# Side-chain replacements in a minibinder for a FabA domain protein

The target was a FabA domain protein from Teredinibacter turnerae.

Target sequence: MLIQYQQVSAEHPCFAGHFPGNPLVPGALLLSWVAAYFQVASAGELVAIKNAKFLRPVRPGDQLTYEFDVKSGRPSTGTVRPEAVETQLPENVFLDGAGVGKFSVLITGSAAVVVATGSFEYRA

Starting binder sequence: MTLEEIFLEASRLILENEKLQKLEAENYTGGVASLRADPDAPYYYVYFGYRVKTPEGERIFYLVVEIKND

This is the structural model for those sequences.
């Protein structure tokens, strides 16, 4: 599990002039942040998003937690030897080759609330 | 274009269109269909689905944002 944190700045340009009394982070912008924070967490790159869902709005000042559950590579990778997988250190810190995973974005504080989820493909 | 750049451009286009911006704000609970950042594609098509409640029930409206790969 790779984890990243962000405080959504109330001064972010996406709030300027848009919906007095109801400022929201656009869903597309949130997904751009998912891609950016995956690279920060893993030095890898998201190359595809699948079935992303927006469950709740993100607002100025929200504390976001990004969770990336990275799955090992494709069936054809053959790069993971049985004994190598069993004896190697957990690979949560760096990525090897290409693979898939799932992400969640949460507002965290007194209670955690999931605001977005999805699946992804990545490349190291 | 990277996925980050594609989604950032989609966000910019939505924020520049008052009707699309209102649609997203009123119907935030929705999703994005699968999108691959193929570096050789001349265009990217970002599909947004919005869940809209009507007197007859819940409907899904789709928005497609076209982004040129320049």
């Amino acid at each position: 599990m790779l984890i990243q944190y962000q405080q959504v700045s109330a001064e972010h340009p996406c709030f300027a002039g848009h919906f007095p009394g109801n400022p929201l982070v656009p869903g597309a912008l949130l997904l751009s942040w998912v891609a950016a924070y995956f690279q920060v967490a893993s030095a890898g790159e998201l190359v595809a998003i699948k079935n992303a869902k927006f469950l709740r709005p993100v607002r100025p000042g929200d504390q976001l937690t990004y969770e990336f559950d990275v799955k090992s590579g494709r069936p054809s990778t053959g790069t993971v030897r049985p004994e190598a997988v069993e004896t190697q250190l957990p690979e949560n810190v760096f990525l090897d080759g290409a693979g898939v995973g799932k992400f969640s974005v949460l507002i965290t504080g007194s209670a955690a609330v999931v605001v977005a989820t999805g699946s992804f493909e990545y490349r190291a | 274009m990277t996925l980050e750049e594609i989604f950032l451009e989609a966000s910019r286009l939505i924020l520049e269109n008052e009707k699309l911006q209102k649609l997203e704000a009123e119907n935030y609970t929705g999703g994005v269909a699968s999108l691959r950042a193929d570096p050789d594609a001349p265009y990217y098509y970002v599909y947004f689905g919005y869940r809209v409640k009507t007197p007859e029930g819940e409907r899904i409206f789709y928005l497609v944002v076209e982004i040129k790969n320049d």

All structures and all effects of sequence changes described here were predicted by computation rather than measured.

## The first helix and the paired strand

The first step, E4L/L15Y/A37L, left predicted binding essentially unchanged. In the binder's first helix, Glu4 had rested against target Ser32 and Ala36, whereas Leu4 met Ala35 and Ala36. Binder Tyr15 kept the leucine's contact with target His18, exchanged Pro26 for Cys14, and hydrogen-bonded to the backbone of Ala16. In a binder loop, Leu37 retained the backbone hydrogen bond to target Val47 and added packing against it. These changes brought no net benefit, so the starting design remained the template, the running best on which each step was built.

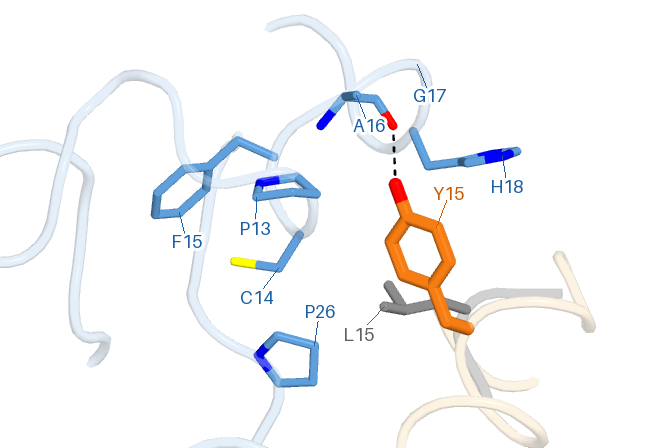
The L15Y replacement, with the old side chain in gray, the new one in orange, and target residues including Cys14, Ala16, His18 and Pro26 in blue. The close-ups each come from a single predicted structure, whose polar contacts are dashed; some don't hold up in repeat predictions, and the text doesn't count them.

A33V, in the binder's first strand, was computed to be neutral. Ala33 had only grazed target Ile49, while the valine reached target Leu31 and Phe54 and formed backbone hydrogen bonds with Asn51 and Ala52. Binder Val32 and Ser34 also gained contacts with target Asn51. The contacts did not explain why this closer fit earned nothing, and the valine was not kept.

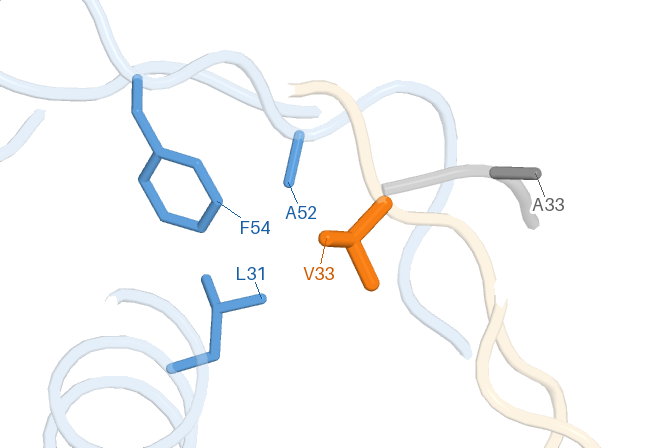
A33V beside target Leu31, Ala52 and Phe54.

With L35W, farther along the same strand, the modelled interaction got weaker. The tryptophan preserved the leucine's backbone hydrogen bond to target Ile49 and lay against Val47 and Ala48. However, binder Leu3 lost its contact with target Val47, binder Arg36 left target Ala48, and binder Ala37 lost its backbone bond to Val47. The large indole may have gained its place by displacing its neighbors, and the template kept Leu35.

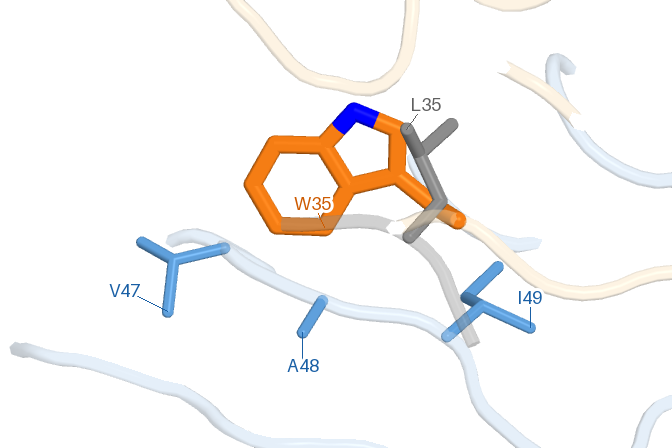
L35W with target Val47, Ala48 and Ile49.

The combined strand replacement V32I/A33L/L35E was predicted to diminish binding severely. In the template, binder Val32 contacted target Leu31 and Phe54 and paired with the backbone of Ala52, while binder Ala33 and Leu35 lay by target Ile49. The variant could not be placed reliably on the target, so its contacts were unknown. Added bulk or a new charge near this nonpolar surface might have disrupted strand pairing, but no single replacement could be blamed, and all were dropped.

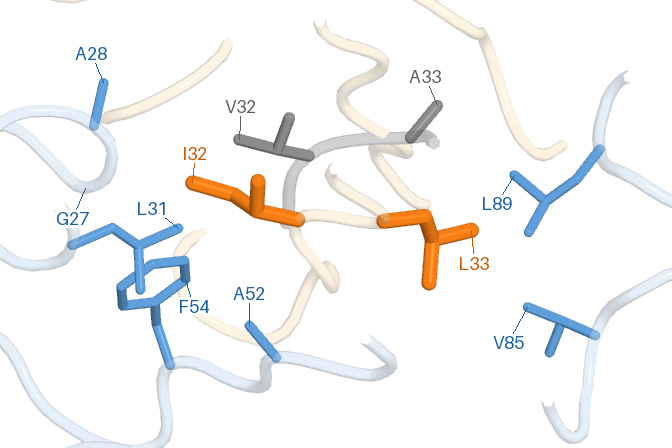
V32I and A33L with target residues including Ala28, Leu31, Ala52 and Phe54.

A37P, in the loop after the strand, was predicted to boost binding. Binder Ala37 had made a backbone hydrogen bond with target Val47, whereas the proline, which has no amide hydrogen to donate, only brushed that residue. Direct contacts therefore did not account for the gain. One possibility is that the proline ring restricted the loop to a shape that suited the adjoining strand. This variant became the template.

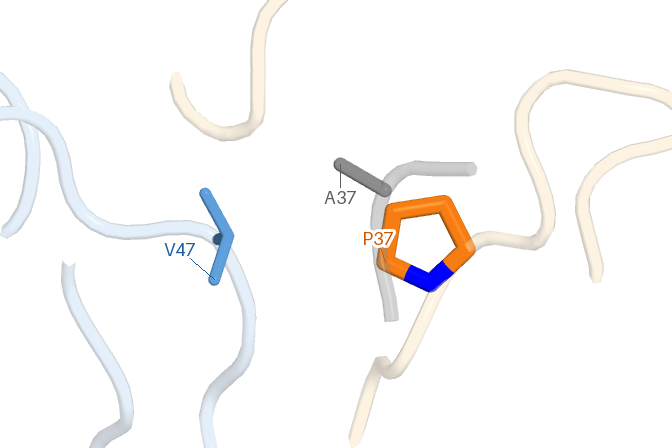
A37P next to target Val47.

On this template, A33I was computed to be strongly unfavorable. Binder Ala33 by now touched target Phe54 and shared a backbone hydrogen bond with Ala52, but with isoleucine no dependable arrangement of the complex emerged. Since valine had been tolerated on the earlier template, branching alone seemed an unlikely cause. More plausibly, there was too little room for anything larger than valine while the backbones remained paired. Alanine was retained.

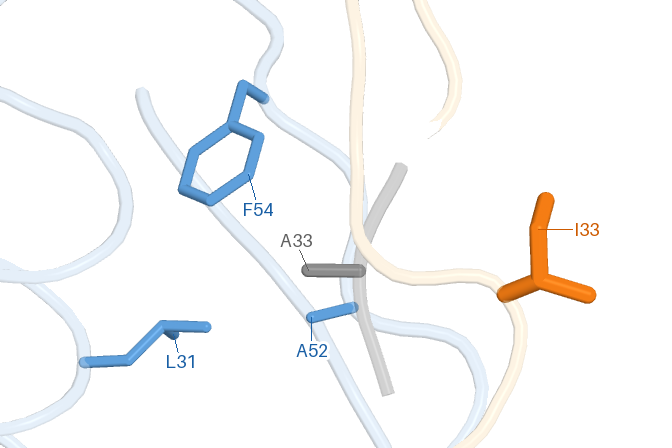
A33I laid onto the earlier design's pose, with target Leu31, Ala52 and Phe54.

## The helical face and the ends of the strand

The variant E4Q/S11F/G31Q outperformed the template in silico and took its place. In the first helix, binder Gln4 met target Ser32 and Ala36 just as the glutamate had. Binder Ser11 had contacted target Ala28 and Leu29, and Phe11 extended this to Cys14 and Pro26, a largely nonpolar patch compatible with an aromatic ring. Near the start of the strand, binder Gln31 kept the glycine's backbone bond to target Phe54 and added packing against it. Meanwhile, binder Leu15 lost target Pro26, and binder Ala33 lost target Phe54. This step alone could not apportion the credit among the replacements.

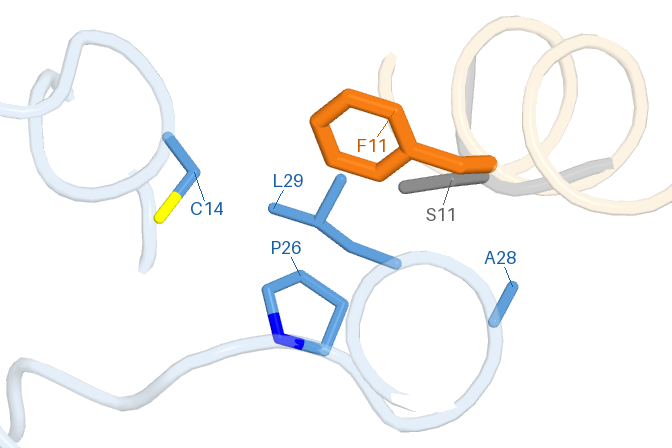
S11F among target Cys14, Pro26, Ala28 and Leu29.

R36K made no appreciable difference to the modelled interaction. In the loop following the strand, binder Arg36 had leaned on target Ala48 and formed a salt bridge with Glu121. Lysine did both and also packed against the glutamate. Either long, positively charged side chain appeared able to fill this role, and arginine stayed.

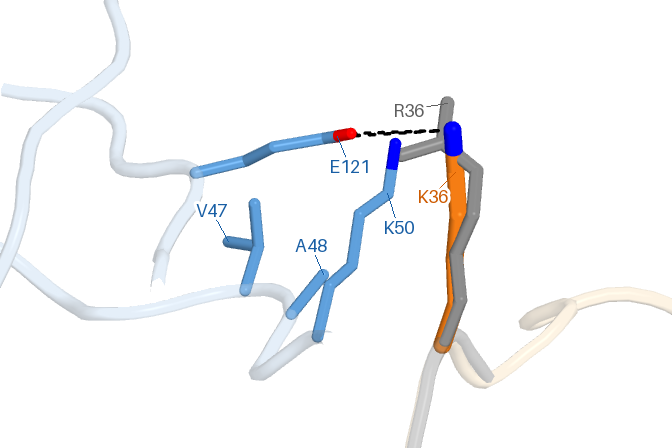
R36K with target Val47, Ala48, Lys50 and Glu121.

## The second helix and the loop beyond it

K22A, in the binder's second helix, performed on a par with the template in silico. Lys22 had lain against target Phe19, which the alanine scarcely reached, but binder Gln21 gained a contact with the same ring. The neighbor may thus have compensated for the shortened side chain. The replacement was not carried forward.

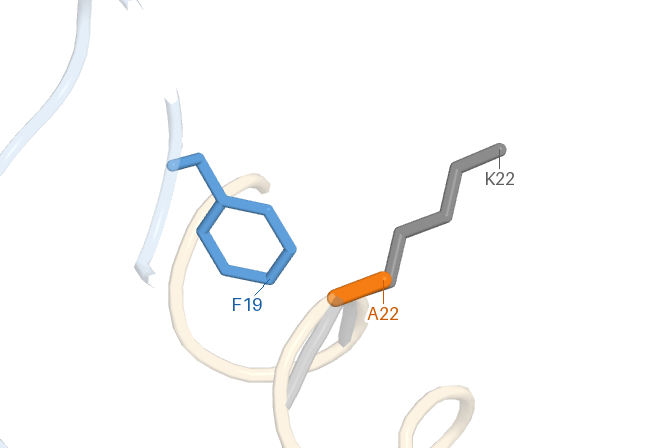
K22A beside target Phe19.

The modelled interaction became much weaker with T29L, in the loop leading into the first strand. Binder Thr29 had hydrogen-bonded to the backbone of target Leu55, whereas leucine, which lacks a hydroxyl group, rested against Arg56 instead. The second helix also loosened, as binder Gln21, Lys22 and Ala25 lost contacts with target His18, Phe19 and Asn22, respectively. New hydrogen bonds from binder Ala33 and Ser34 to target Asn51 did not make up for this. Threonine, which was kept, probably anchored the loop and helped to position the preceding helix.

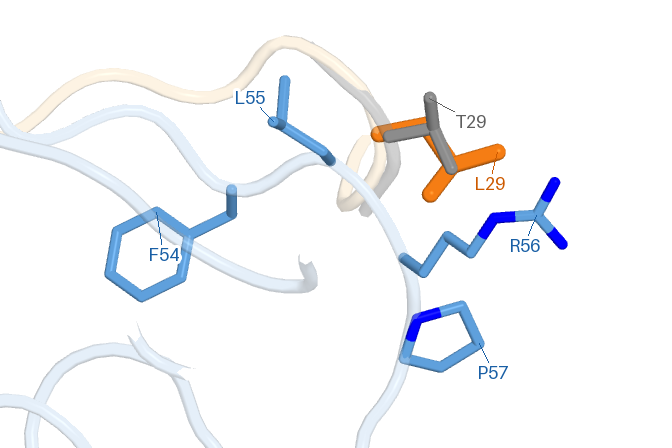
T29L with target Phe54, Leu55, Arg56 and Pro57.

Q21A, in the second helix, was computed to be favorable. Binder Gln21 had both touched and hydrogen-bonded to target His18, while the alanine sat against target Phe19. A polar bond at a protein surface competes with water and may be worth little, so a small nonpolar contact, together with alanine's preference for helices, could have been the better exchange. Ala21 entered the template.

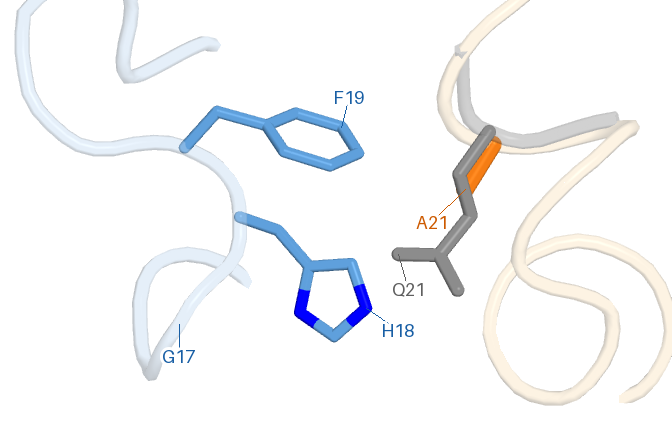
Q21A near target Gly17, His18 and Phe19.

## The strand and its surroundings

Predicted binding was about the same after V32I. In this template, binder Val32 made only glancing contact with target Ala52, Lys53 and Phe54, and isoleucine did likewise, so the extra carbon apparently found nothing to engage. This suggested that Ile32 alone had not caused the earlier loss with V32I/A33L/L35E, although the template had since changed. Valine remained.

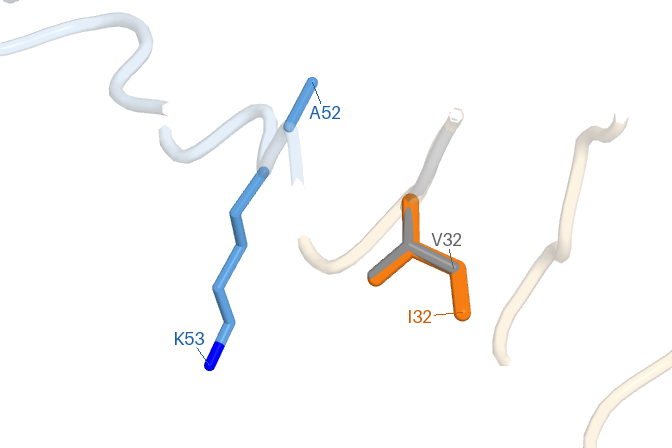
V32I alongside target Ala52 and Lys53.

Q4T/G30H/L35Y underperformed the template by a wide margin in silico. Binder Thr4 kept the contact with target Ser32 and replaced packing against Ala36 with a hydrogen bond to its backbone. At the start of the strand, binder His30 lost the backbone bond that glycine had made with target Phe54. Binder Tyr35 stayed paired with target Ile49 and added a contact with Val47.

Elsewhere, binder Arg36 lost both target Ala48 and the salt bridge to Glu121, and binder Ala25 lost its bond to target Asn22, although binder Tyr28, Thr29 and Val32 gained contacts. The disturbance of Arg36 recalled L35W and hinted that aromatic bulk fitted poorly at position 35, but removing the flexible Gly30 was an equally plausible cause. None of the replacements was adopted.

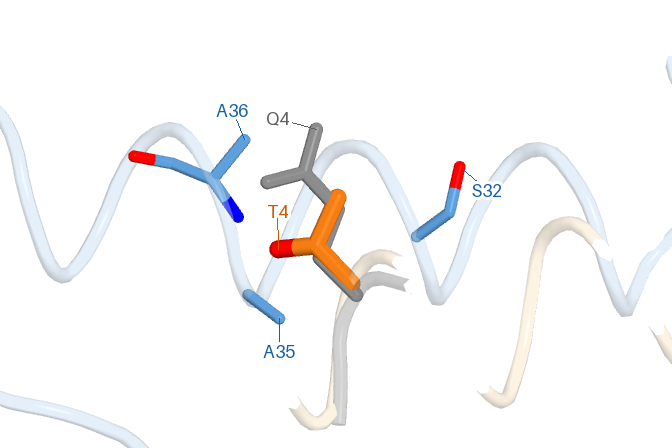
Q4T with target Ser32, Ala35 and Ala36.

R36M was computed to be neither favorable nor unfavorable. The methionine kept this loop position's contact with target Ala48 and added one with Lys50, while giving up the salt bridge to Glu121. The charge pair thus seemed dispensable, at least when a long nonpolar side chain supplied other packing. The template retained Arg36.

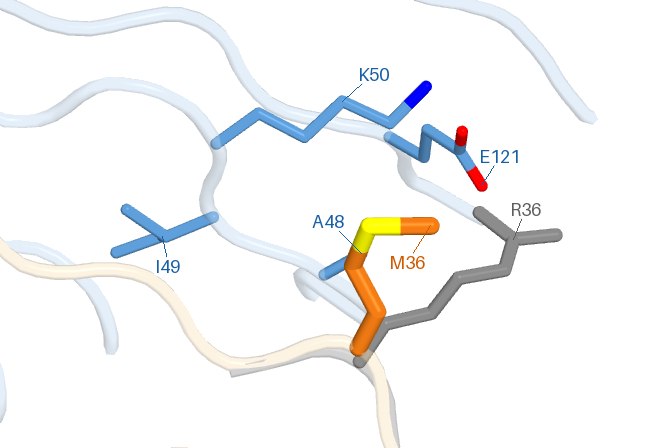
R36M with target Ala48, Ile49, Lys50 and Glu121.

## The aromatic contacts and the first helix

F7W/Y28F/R36K was predicted to diminish binding greatly. In the first helix, binder Trp7 kept the phenylalanine's contacts with target Leu31, Ser32 and Ile49 and added Ala28. In the loop before the strand, binder Phe28 remained against target Phe54, Arg56 and Pro57 but exchanged Leu24 for Gly27. Binder Lys36 preserved the salt bridge to target Glu121, while binder Ala25 lost its hydrogen bond to target Asn22. Because R36K alone had been neutral earlier, suspicion fell on the larger ring at position 7 or the missing hydroxyl at position 28, which this step could not separate. The variant was set aside.

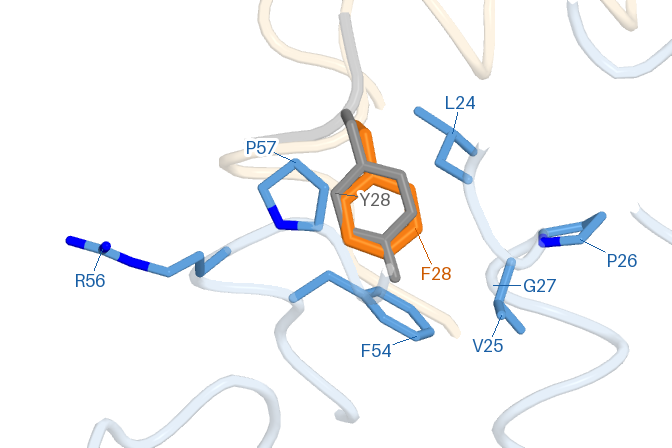
Y28F among target residues including Leu24, Gly27, Phe54, Arg56 and Pro57.

With F11A, the modelled interaction held steady. Binder Ala11 still touched target Ala28 and Leu29 but no longer reached Cys14 or Pro26. Binder Leu15 regained target Pro26 and made a backbone hydrogen bond to His18, binder Phe7 gained target Ala28, and binder Leu8 lost target Ser32. Neighboring residues seemed able to cover for the missing ring, which argued against its being essential. Phe11 stayed in the template.

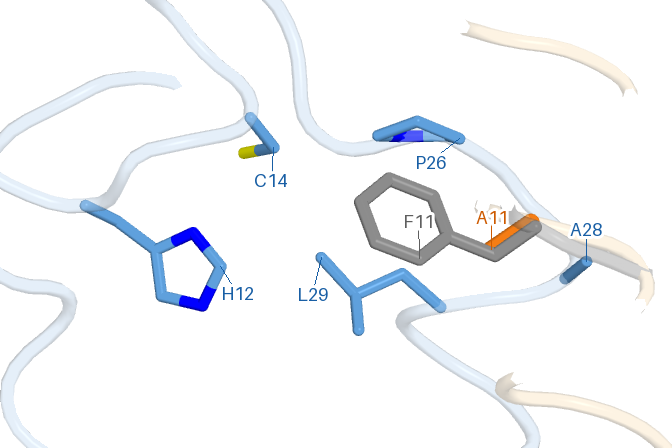
F11A with target His12, Cys14, Pro26, Ala28 and Leu29.

Q4E, which restored the starting residue, matched the template in silico and was not retained. Both side chains lay against target Ser32 and Ala36, so charge appeared to matter little at this helical position. Together with F11A, this pointed to Gln31 as a possible source of the gain from E4Q/S11F/G31Q. However, G31Q was never tested alone, and removal of Ser11 might also have contributed.

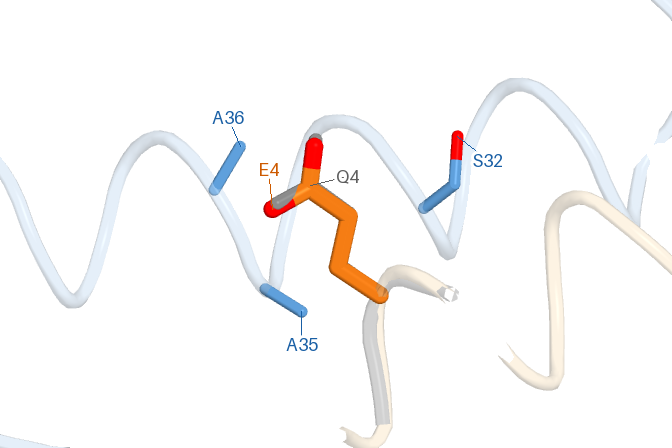
Q4E beside target Ser32, Ala35 and Ala36.

## The interface as a whole

The best design was the template established by Q21A, which carried E4Q/S11F/Q21A/G31Q/A37P. It far outperformed the starting design in silico, and its interface was predicted with confidence.

Final binder sequence: MTLQEIFLEAFRLILENEKLAKLEAENYTGQVASLRPDPDAPYYYVYFGYRVKTPEGERIFYLVVEIKND

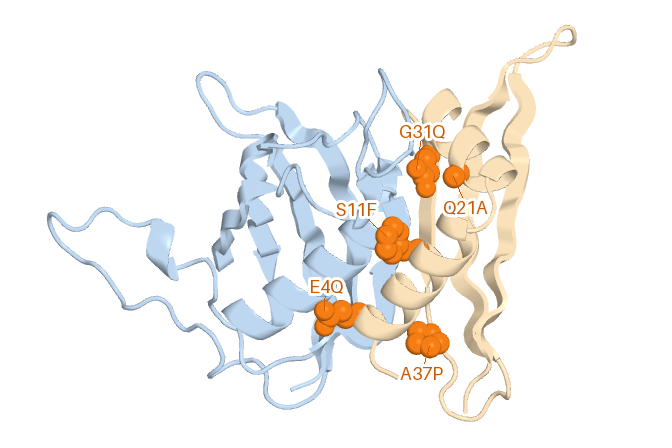
The whole final complex, with the target in pale blue, the binder in pale orange, and the side chains that differ from the start as orange spheres.

The predictions favored a binder that paired a strand with the target's edge from Ile49 to Phe54, through the backbones of binder Gly30, Gln31, Ala33 and Leu35. This strand did best with a small residue at position 33 and leucine at 35. It was flanked by Thr29, bonded to the backbone of target Leu55, and by proline at position 37. Binder position 36 accepted arginine, lysine or methionine against target Ala48.

Around the strand, the favored interface was mostly nonpolar. Binder Leu3 covered target Leu46 to Ile49, binder Phe7 met target Leu31 and Ile49, binder Tyr28 lay against target Phe54 and Pro57, and a small Ala21 faced target Phe19. Binder positions 4, 11, 22 and 32 were more permissive. The predictions argued against isoleucine at 33, tryptophan at 35 and leucine at 29 and, less certainly, against altering Phe7, Tyr28 or Gly30. Overall, they favored preserving the strand pairing and its polar anchor over adding bulk for the sake of extra contact.